The target is the endoribonuclease YbeY from cyanobacteria (Cyanophyceae), or possibly one domain of it.

Target sequence: MEGFLDLYLELNVPSPVEEATWHRWFEVWLRELGVTDPCELSLCLTSDEHIRQLNREFRHIDAPTDVLAFAAEETSTPVELQKITGVRLLGDIVISVPTACAQAKAQGQRLSRELAWLASHGLLHLLGWDHPDELSLQRMLQQQHHLLAAIQEDLEVTHGQQP

The binder is a helical minibinder of 81 residues, with this starting sequence: MSELEKFFDMFIIQLAMFSNDFEKIDELRKLFEKVKENNYKEELIEEFIELSKEIAEGNKEAEDILKRFEAFLEEMKKKSQ

The predicted pose of the binder on its target:
């Protein structure tokens, strides 16, 4: 089946989520957000050291983080690139799997759910969402909840459902 | 910052996502400064591409990103006629 998303996935650390599942999640989320034109994004699941080096090198912040997003619109207006390639560049998402694992454990959540939460947060940033104040943060969190609800079938385990 | 400069910066970030060899990434960034200083001279862009190939070697995703970058540069060359 032909999709509209080109997903570039780098797994520097093990992940409980298969590449095909990542692709399906991002396509579902993009449809929910009204993006159905041919598009592309990169996802890198990596170590604390790698994400810290990226943060230091390209954001000039020498600190670890759980998720880092590089929106294509921050670096260029993609109109000329899209005309050449036929594909809208969204940008890049980087997630620290060790940090996600610690956060999932602290919350009593499965790692796959925490990874989805962080990836949806990164995706919203690629699409121009931001949270400089409490109201915008609440709007962004609410949207993330909607995005996770759209993939709930993949996130639920049989033991968490009532017959 | 020019659109071309921004496009090169985006590409370097993408390679850095797929590589832990930050010495070669830093070398690539320095080579890009030289490319900018010399008005995107073709010989220096070719050096930039060759180093990018070294960084991307063995990683399918990075190699695909490099192909896209090369295709973009070729199209920009045609339009500058």
């Amino acid at each position: 089946m032909e999709g509209f998303l080109d997903l570039y996935l780098e797994l520097n650390v093990p992940s409980p989520v298969e590449e095909a599942t990542w692709h399906r999640w991002f396509e579902v989320w993009l449809r929910e957000l009204g993006v159905t034109d041919p598009c592309e994004l990169s996802l890198c699941l990596t170590s604390d050291e790698h994400i810290r080096q990226l943060n230091r090198e390209f954001r000039h912040i020498d600190a670890p983080t759980d998720v880092l997003a590089f929106a294509a619109e921050e670096t260029s207006t993609p109109v000329e690139l899209q005309k050449i390639t036929g594909v809208r560049l969204l940008g890049d998402i980087v997630i620290s799997v060790p940090t996600a694992c610690a956060q999932a454990k602290a919350q009593g959540q499965r790692l796959s759910r925490e990874l989805a939460w962080l990836a949806s947060h990164g995706l919203l940033h690629l699409l121009g969402w931001d949270h400089p104040d409490e109201l915008s943060l609440q709007r962004m969190l609410q949207q993330q909840h909607h995005l996770l609800a759209a993939i709930q079938e993949d996130l639920e385990v049989t033991h968490g459902q009532q017959p | 910052m020019s659109e071309l400069e921004k496009f090169f910066d985006m590409f370097i970030i993408q390679l850095a996502m797929f590589s832990n060899d930050f010495e070669k990434i830093d070398e690539l960034r320095k080579l890009f400064e030289k490319v900018k200083e010399n008005n995107y001279k073709e010989e220096l862009i070719e050096e930039f591409i060759e180093l990018s190939k070294e960084i991307a070697e063995g990683n399918k995703e990075a190699e695909d990103i490099l192909k896209r970058f090369e295709a973009f540069l070729e199209e920009m060359k045609k339009k500058s006629q």

The site centres on the target's beta strands, where the nonpolar C44, F70 and V94 lie alongside Y8, S42 and the acidic E10, E40 and D92. One flank is a helix bearing H50, Q53, L54, E57 and F58, and the other is a stretch of helix and loop from T75 to T85. The binder lays helix 1 across the site, sets helix 2 against the H50 flank, and reaches both the strands and the other flank with helix 4. All structures and binding changes described here are computed, and none has been measured in the lab.

The first design carries E61R and ranks better than the start. On binder helix 4, E61 rests against target Y8 but sits near the like charge of target E19. Arginine keeps the Y8 contact and adds a salt bridge to target E40 and a hydrogen bond to S42. Putting a positive charge on this acidic surface probably explains the gain, despite some lost packing by binder M10 and M17. This design becomes the running best.

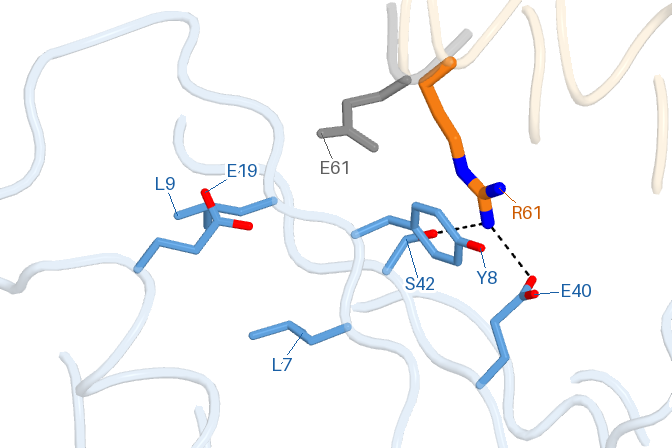
E61R near target Y8, E19, E40 and S42, with the old side chain gray, the new one orange and target residues blue. These views use one predicted model apiece and draw its polar contacts as dashes; the discussion ignores those that don't recur across predictions.

F18K/M76W is predicted to weaken binding. On helix 1, K18 replaces the ring's packing against target E10 with a salt bridge, while on helix 4, W76 loses methionine's contact with target E80 and finds no stable partner. Either mutation could be responsible, but a new salt bridge evidently does not guarantee a better design.

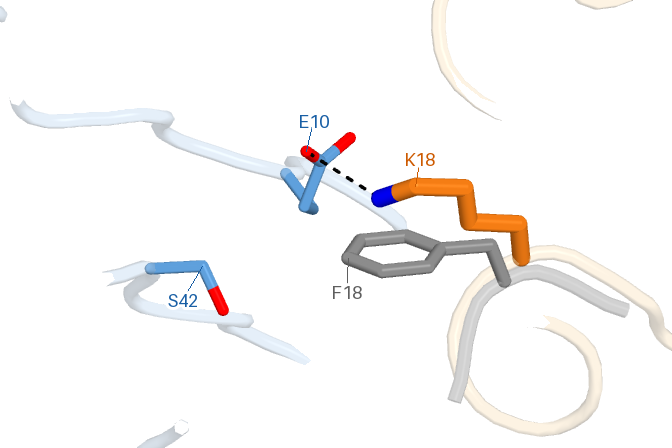
F18K beside target E10 and S42.

With M17I/F18I, computed binding goes up sharply. Binder M17, on helix 1, touches target D92 and V94, whereas isoleucine also reaches C44, L54 and F70. I18 only grazes target E10, and binder M76 slips from target E80. A snugger fit of the branched I17 in this largely nonpolar pocket is the likely reason, although the pair does not isolate it. Both mutations are carried forward.

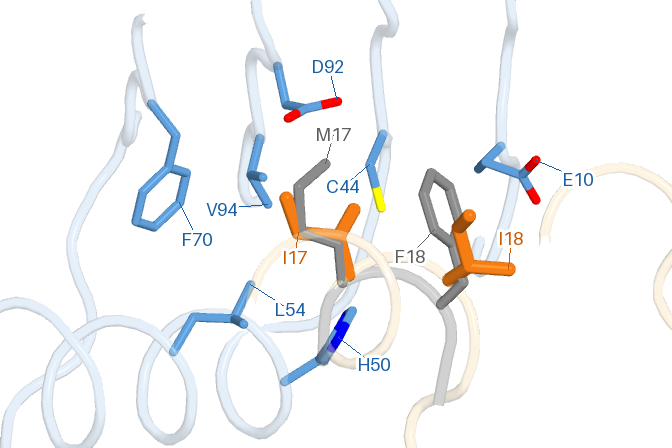
M17I/F18I among target E10, C44, H50, L54, F70, D92 and V94.

I17R ranks far worse than the running best. The binder can no longer be placed on the target with confidence, so there are no new contacts to read. Presumably the pocket cannot accommodate a long, charged side chain, even with the acidic target D92 close by.

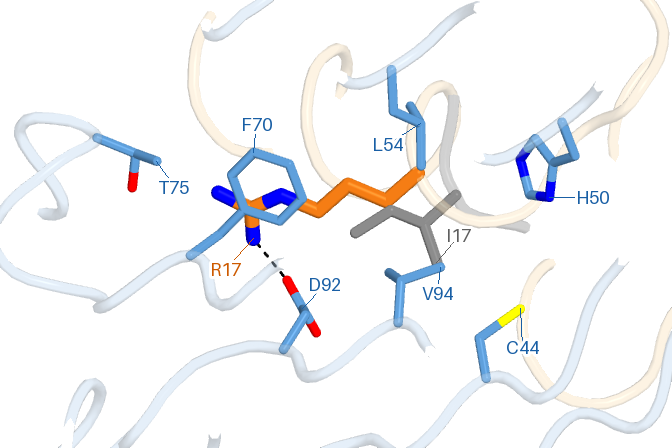
I17R with target C44, L54, F70, D92 and V94.

A16I/F22L underperforms in silico by a wide margin. Binder I16 still touches target F58 but loses alanine's backbone hydrogen bond to H50. On helix 2, F22 spans target H50, Q53, L54 and E57, of which leucine reaches only Q53. Binder I13 and I17 also lose packing, which suggests that extra bulk at 16, the missing ring at 22, or both, unseat the core.

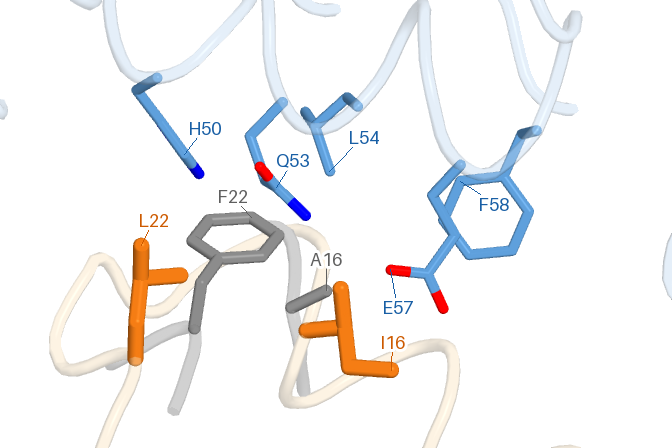
A16I/F22L against target H50, Q53, L54, E57 and F58.

I18V leaves computed binding about the same. Valine settles against target E10, which isoleucine hardly reaches, but exchanging one branched aliphatic residue for another seems to matter little here. The running best keeps I18.

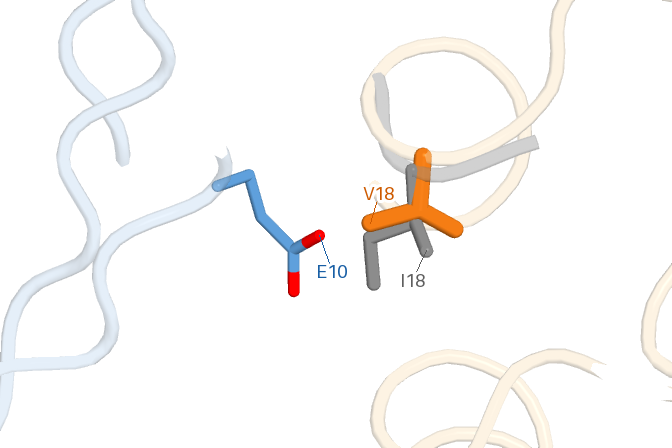
I18V next to target E10.

The Q14L/I17V design is predicted to bind much more weakly. Binder position 14, on helix 1, only brushes target D92 before and after. V17 gains a backbone hydrogen bond to target H50 and keeps most of the pocket but, being one carbon smaller, loses L54. An underfilled pocket or a nonpolar leucine beside an acid could explain the drop, which new contacts from binder M10, R61 and R68 do not offset.

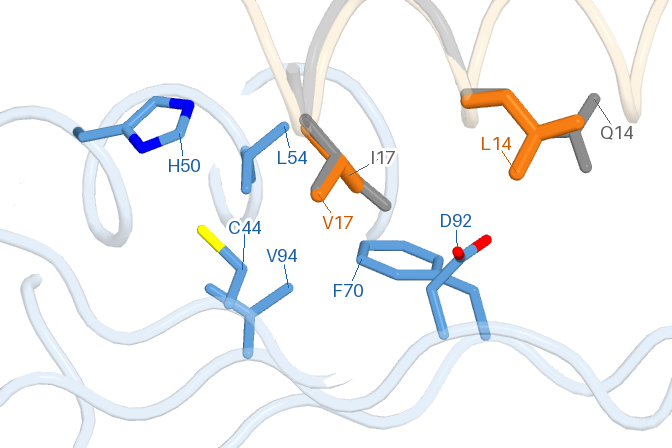
Q14L/I17V among target C44, H50, L54, F70, D92 and V94.

I18F/A71L outperforms the running best in silico. The restored phenylalanine lies against target E10 and S42, while L71 on helix 4 touches target I84, as alanine does. Hydrogen bonds also form from binder Q14 to target D92 and from binder R61 to target S42. The ring may help seat these polar groups, and leucine may cover I84 more fully, but their shares cannot be separated. Both mutations join the running best.

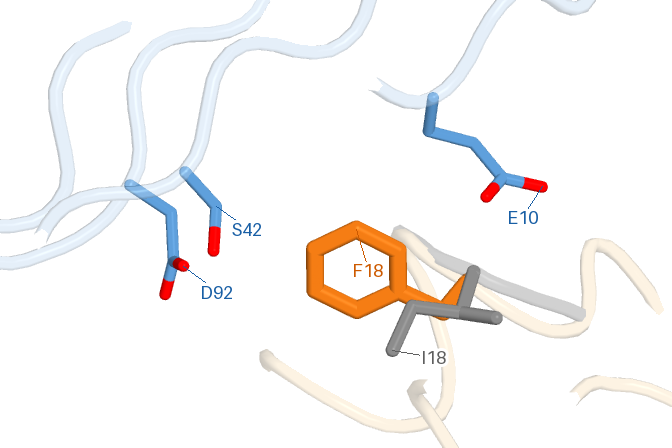
I18F with target E10, S42 and D92.

R29T/M76E ranks about level and is not kept. From helix 2, R29 makes a salt bridge to target E57, hydrogen bonds to its backbone and leans on F58, while threonine offers just a hydrogen bond to E57. E76 gives up a marginal contact with target E80, and binder F72 loses target L81. The contacts do not explain why these losses cost so little.

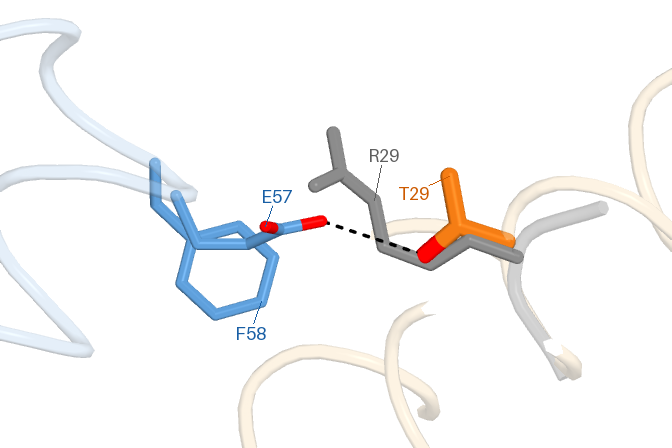
R29T beside target E57 and F58.

For N20K/R61Q, computed binding goes down steeply. In the binder loop after helix 1, K20 keeps the contact with target H50 and adds a hydrogen bond to N12. Q61 stays on target Y8 but trades the E40 salt bridge and S42 hydrogen bond for a hydrogen bond to the backbone of L9. The lost charge pairing is a plausible cause, though K20 and shifted packing around target P78 may contribute.

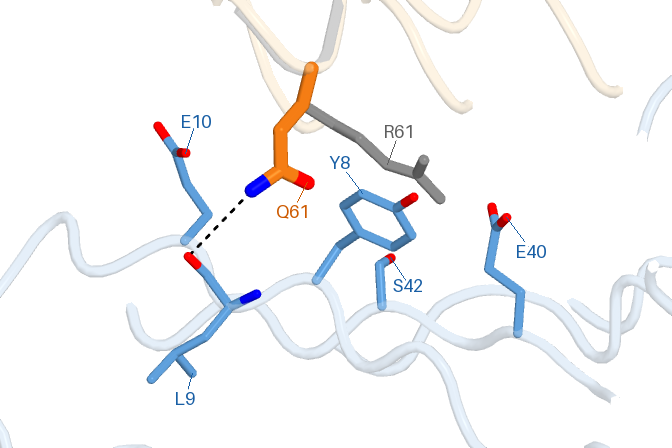
R61Q near target Y8, L9, E10, E40 and S42.

M10T/F18N ranks worse. On helix 1, T10 keeps methionine's contact with target T75 and adds hydrogen bonds to it. N18, however, loses target S42 and scarcely meets E10, and the hydrogen bonds of binder Q14 and R61 to target D92 and S42 disappear. Losses around position 18 may outweigh anything threonine adds.

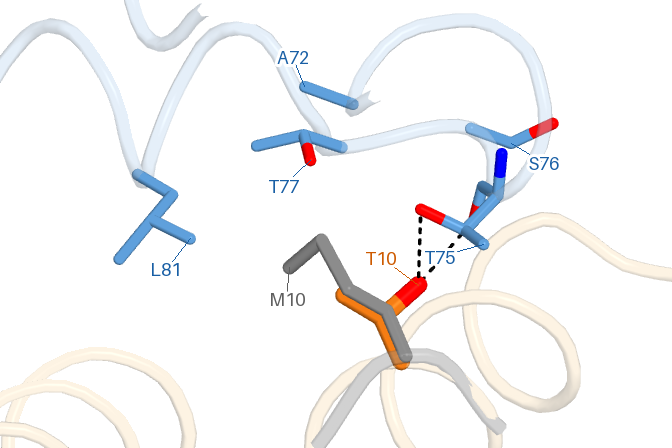
M10T among target A72, T75, S76, T77 and L81.

I12L/R61S is predicted to weaken binding greatly. On helix 1, L12 retains little of isoleucine's contact with target F58. The short S61 loses target E40 and S42 and only skims Y8. This fits a preference for a long, positive side chain at 61, although looser packing on F58, which binder R29 also leaves, could share the blame.

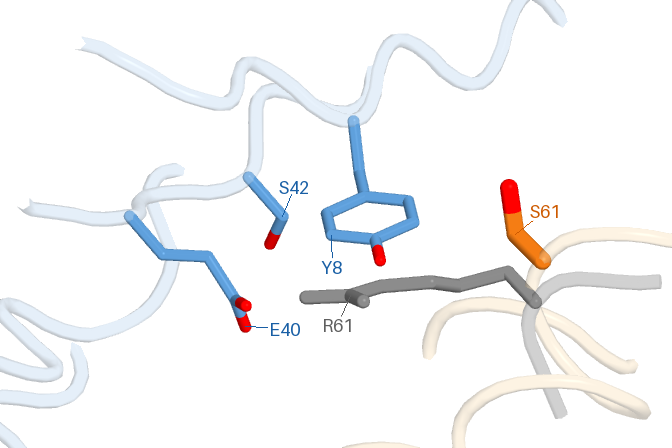
R61S with target Y8, E40 and S42.

F72D underperforms in silico. The ring on binder helix 4 lies against target P78, E80 and L81, whereas aspartate makes only a glancing contact with L81. This single mutation ties the loss to position 72, probably because it removes nonpolar surface and brings a negative charge near target E80.

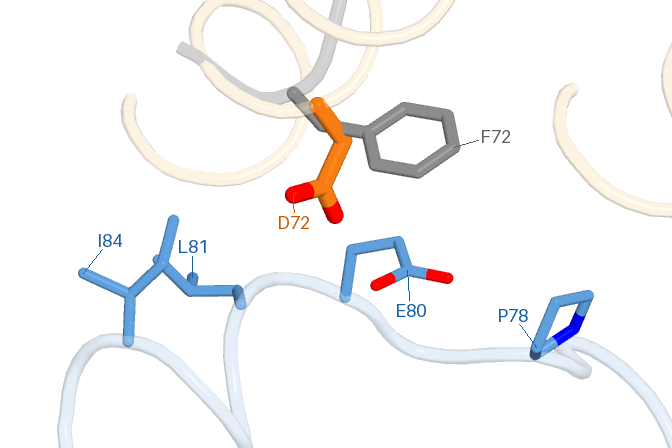
F72D against target P78, E80, L81 and I84.

Computed binding goes down with R29V/R61Q. V29 touches target E57 but cannot form a salt bridge, and Q61 again exchanges target E40 and S42 for the L9 backbone. Since the R29T/M76E design tolerates losing R29, suspicion falls mainly on position 61, though valine also lacks threonine's hydrogen bond.

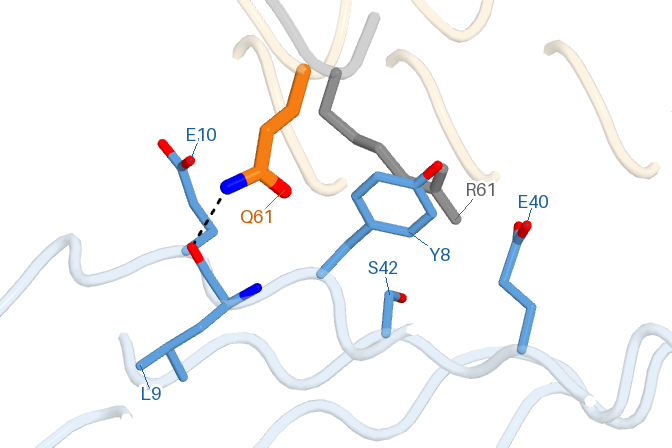
R61Q alongside target Y8, L9, E10, E40 and S42.

F18R makes no clear difference to predicted binding, so F18 stays. Arginine lies along target E10, hydrogen bonds to S42 and forms a salt bridge with D92. Meanwhile, binder R61 and Q14 lose their own hydrogen bonds to S42 and D92. The new interactions appear to replace existing ones, leaving no net gain.

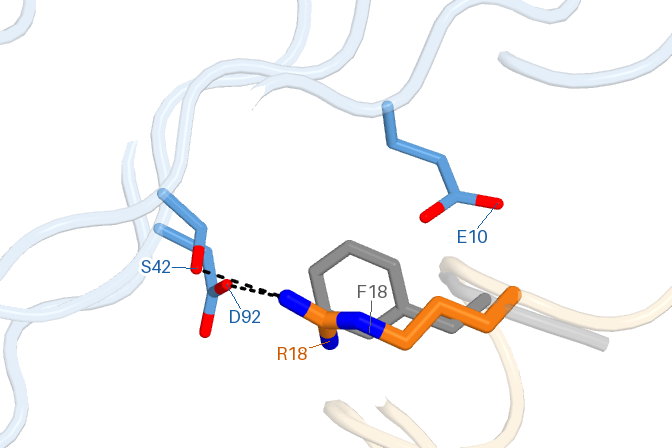
F18R beside target E10, S42 and D92.

The R68Y design is predicted to bind more weakly. Tyrosine preserves this helix 4 position's contact with target T85 but loses the salt bridge to E40, and binder K79 loses packing against target E80. The charge of R68 therefore seems to supply something that bulk alone does not.

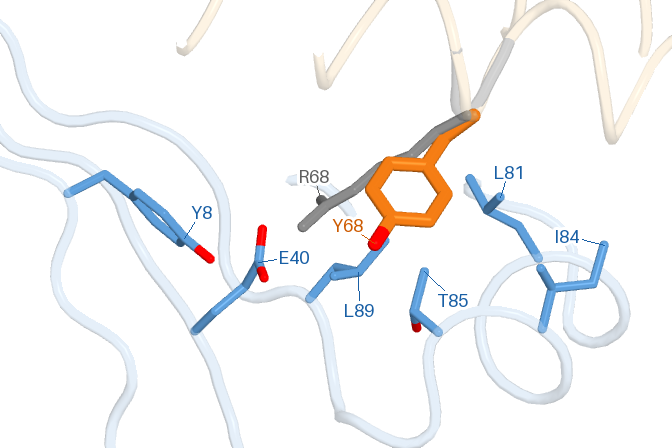
R68Y among target Y8, E40, L81, I84, T85 and L89.

E3D/F18Y performs about as well as the running best in silico and is not carried forward. Binder position 3, early in helix 1, hardly meets the target with either acid. Y18 keeps a ring on target E10 and swaps the S42 contact for a hydrogen bond to D92, apparently an even trade.

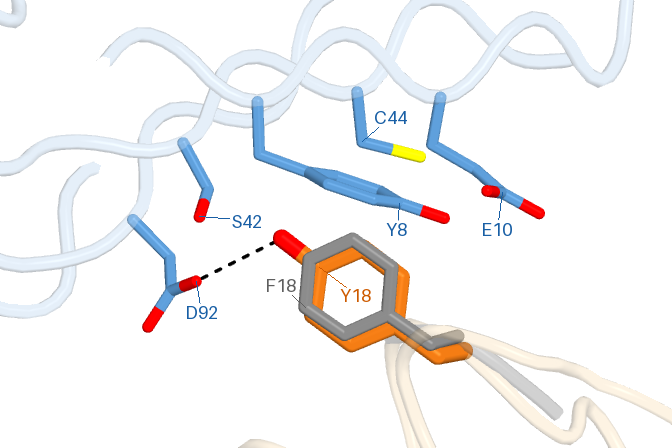
F18Y with target Y8, E10, S42, C44 and D92.

F7L/F22Y ranks worse. On helix 1, F7 rests on target P78 and L81, while leucine finds no lasting contact. Y22 keeps target H50 and Q53 but shifts toward E49, leaving L54 and E57. Packing is disturbed on both flanks, and either change could account for the result.

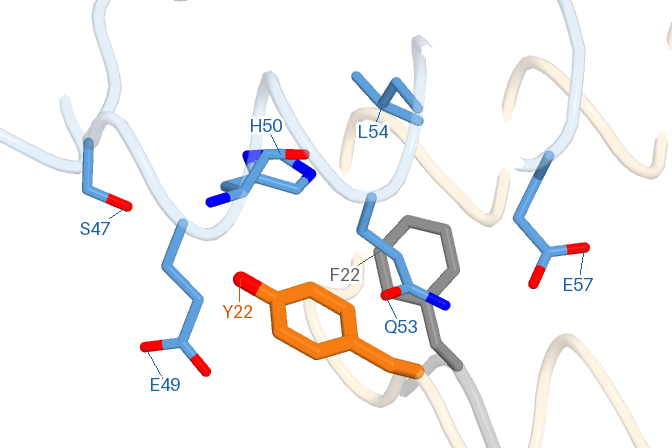
F22Y near target E49, H50, Q53, L54 and E57.

The best design overall is the start plus M17I/E61R/A71L, with position 18 back at its original phenylalanine. It ranks far better than the start, and its interface is predicted with confidence.

Final sequence: MSELEKFFDMFIIQLAIFSNDFEKIDELRKLFEKVKENNYKEELIEEFIELSKEIAEGNKRAEDILKRFELFLEEMKKKSQ

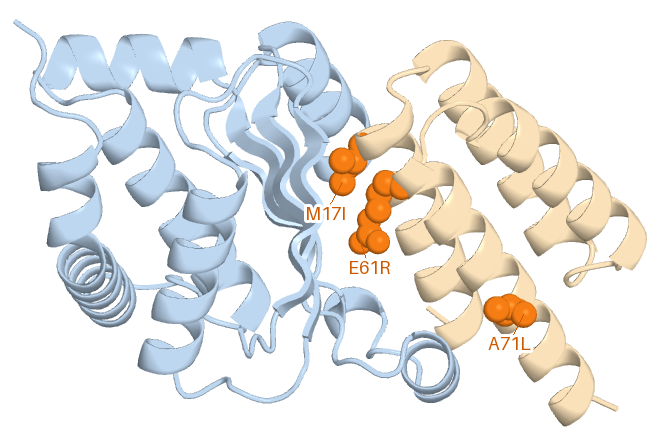
The final complex, with the target pale blue, the binder pale orange and side chains that differ from the start as orange spheres.

The predictions favor a closely fitted nonpolar core. Isoleucine at binder position 17 fills the pocket of target C44, L54, F70, D92 and V94, while binder I12, I13 and the small A16 cover target F58. On the flanks, they favor phenylalanines: binder F22 along the target's H50 helix, and binder F7 and F72 over target P78 and L81, with L71 nearby on target I84. Facing the acidic strands, they favor arginines at binder 61 and 68, both paired with target E40. Single mutations support the preferences at 17, 61, 68 and 72, while the rest are inferred from paired mutations and contacts.

Binder position 18 does about equally well with phenylalanine, tyrosine or arginine, and positions 3, 29 and 76 appear to allow some variation. The changes to avoid are arginine in the pocket at 17, aspartate at 72, and loss of the positive charge at 61 or 68. With less certainty, the predictions also argue against shrinking 17, making Q14 nonpolar, enlarging 16 or replacing the phenylalanines at 7 and 22.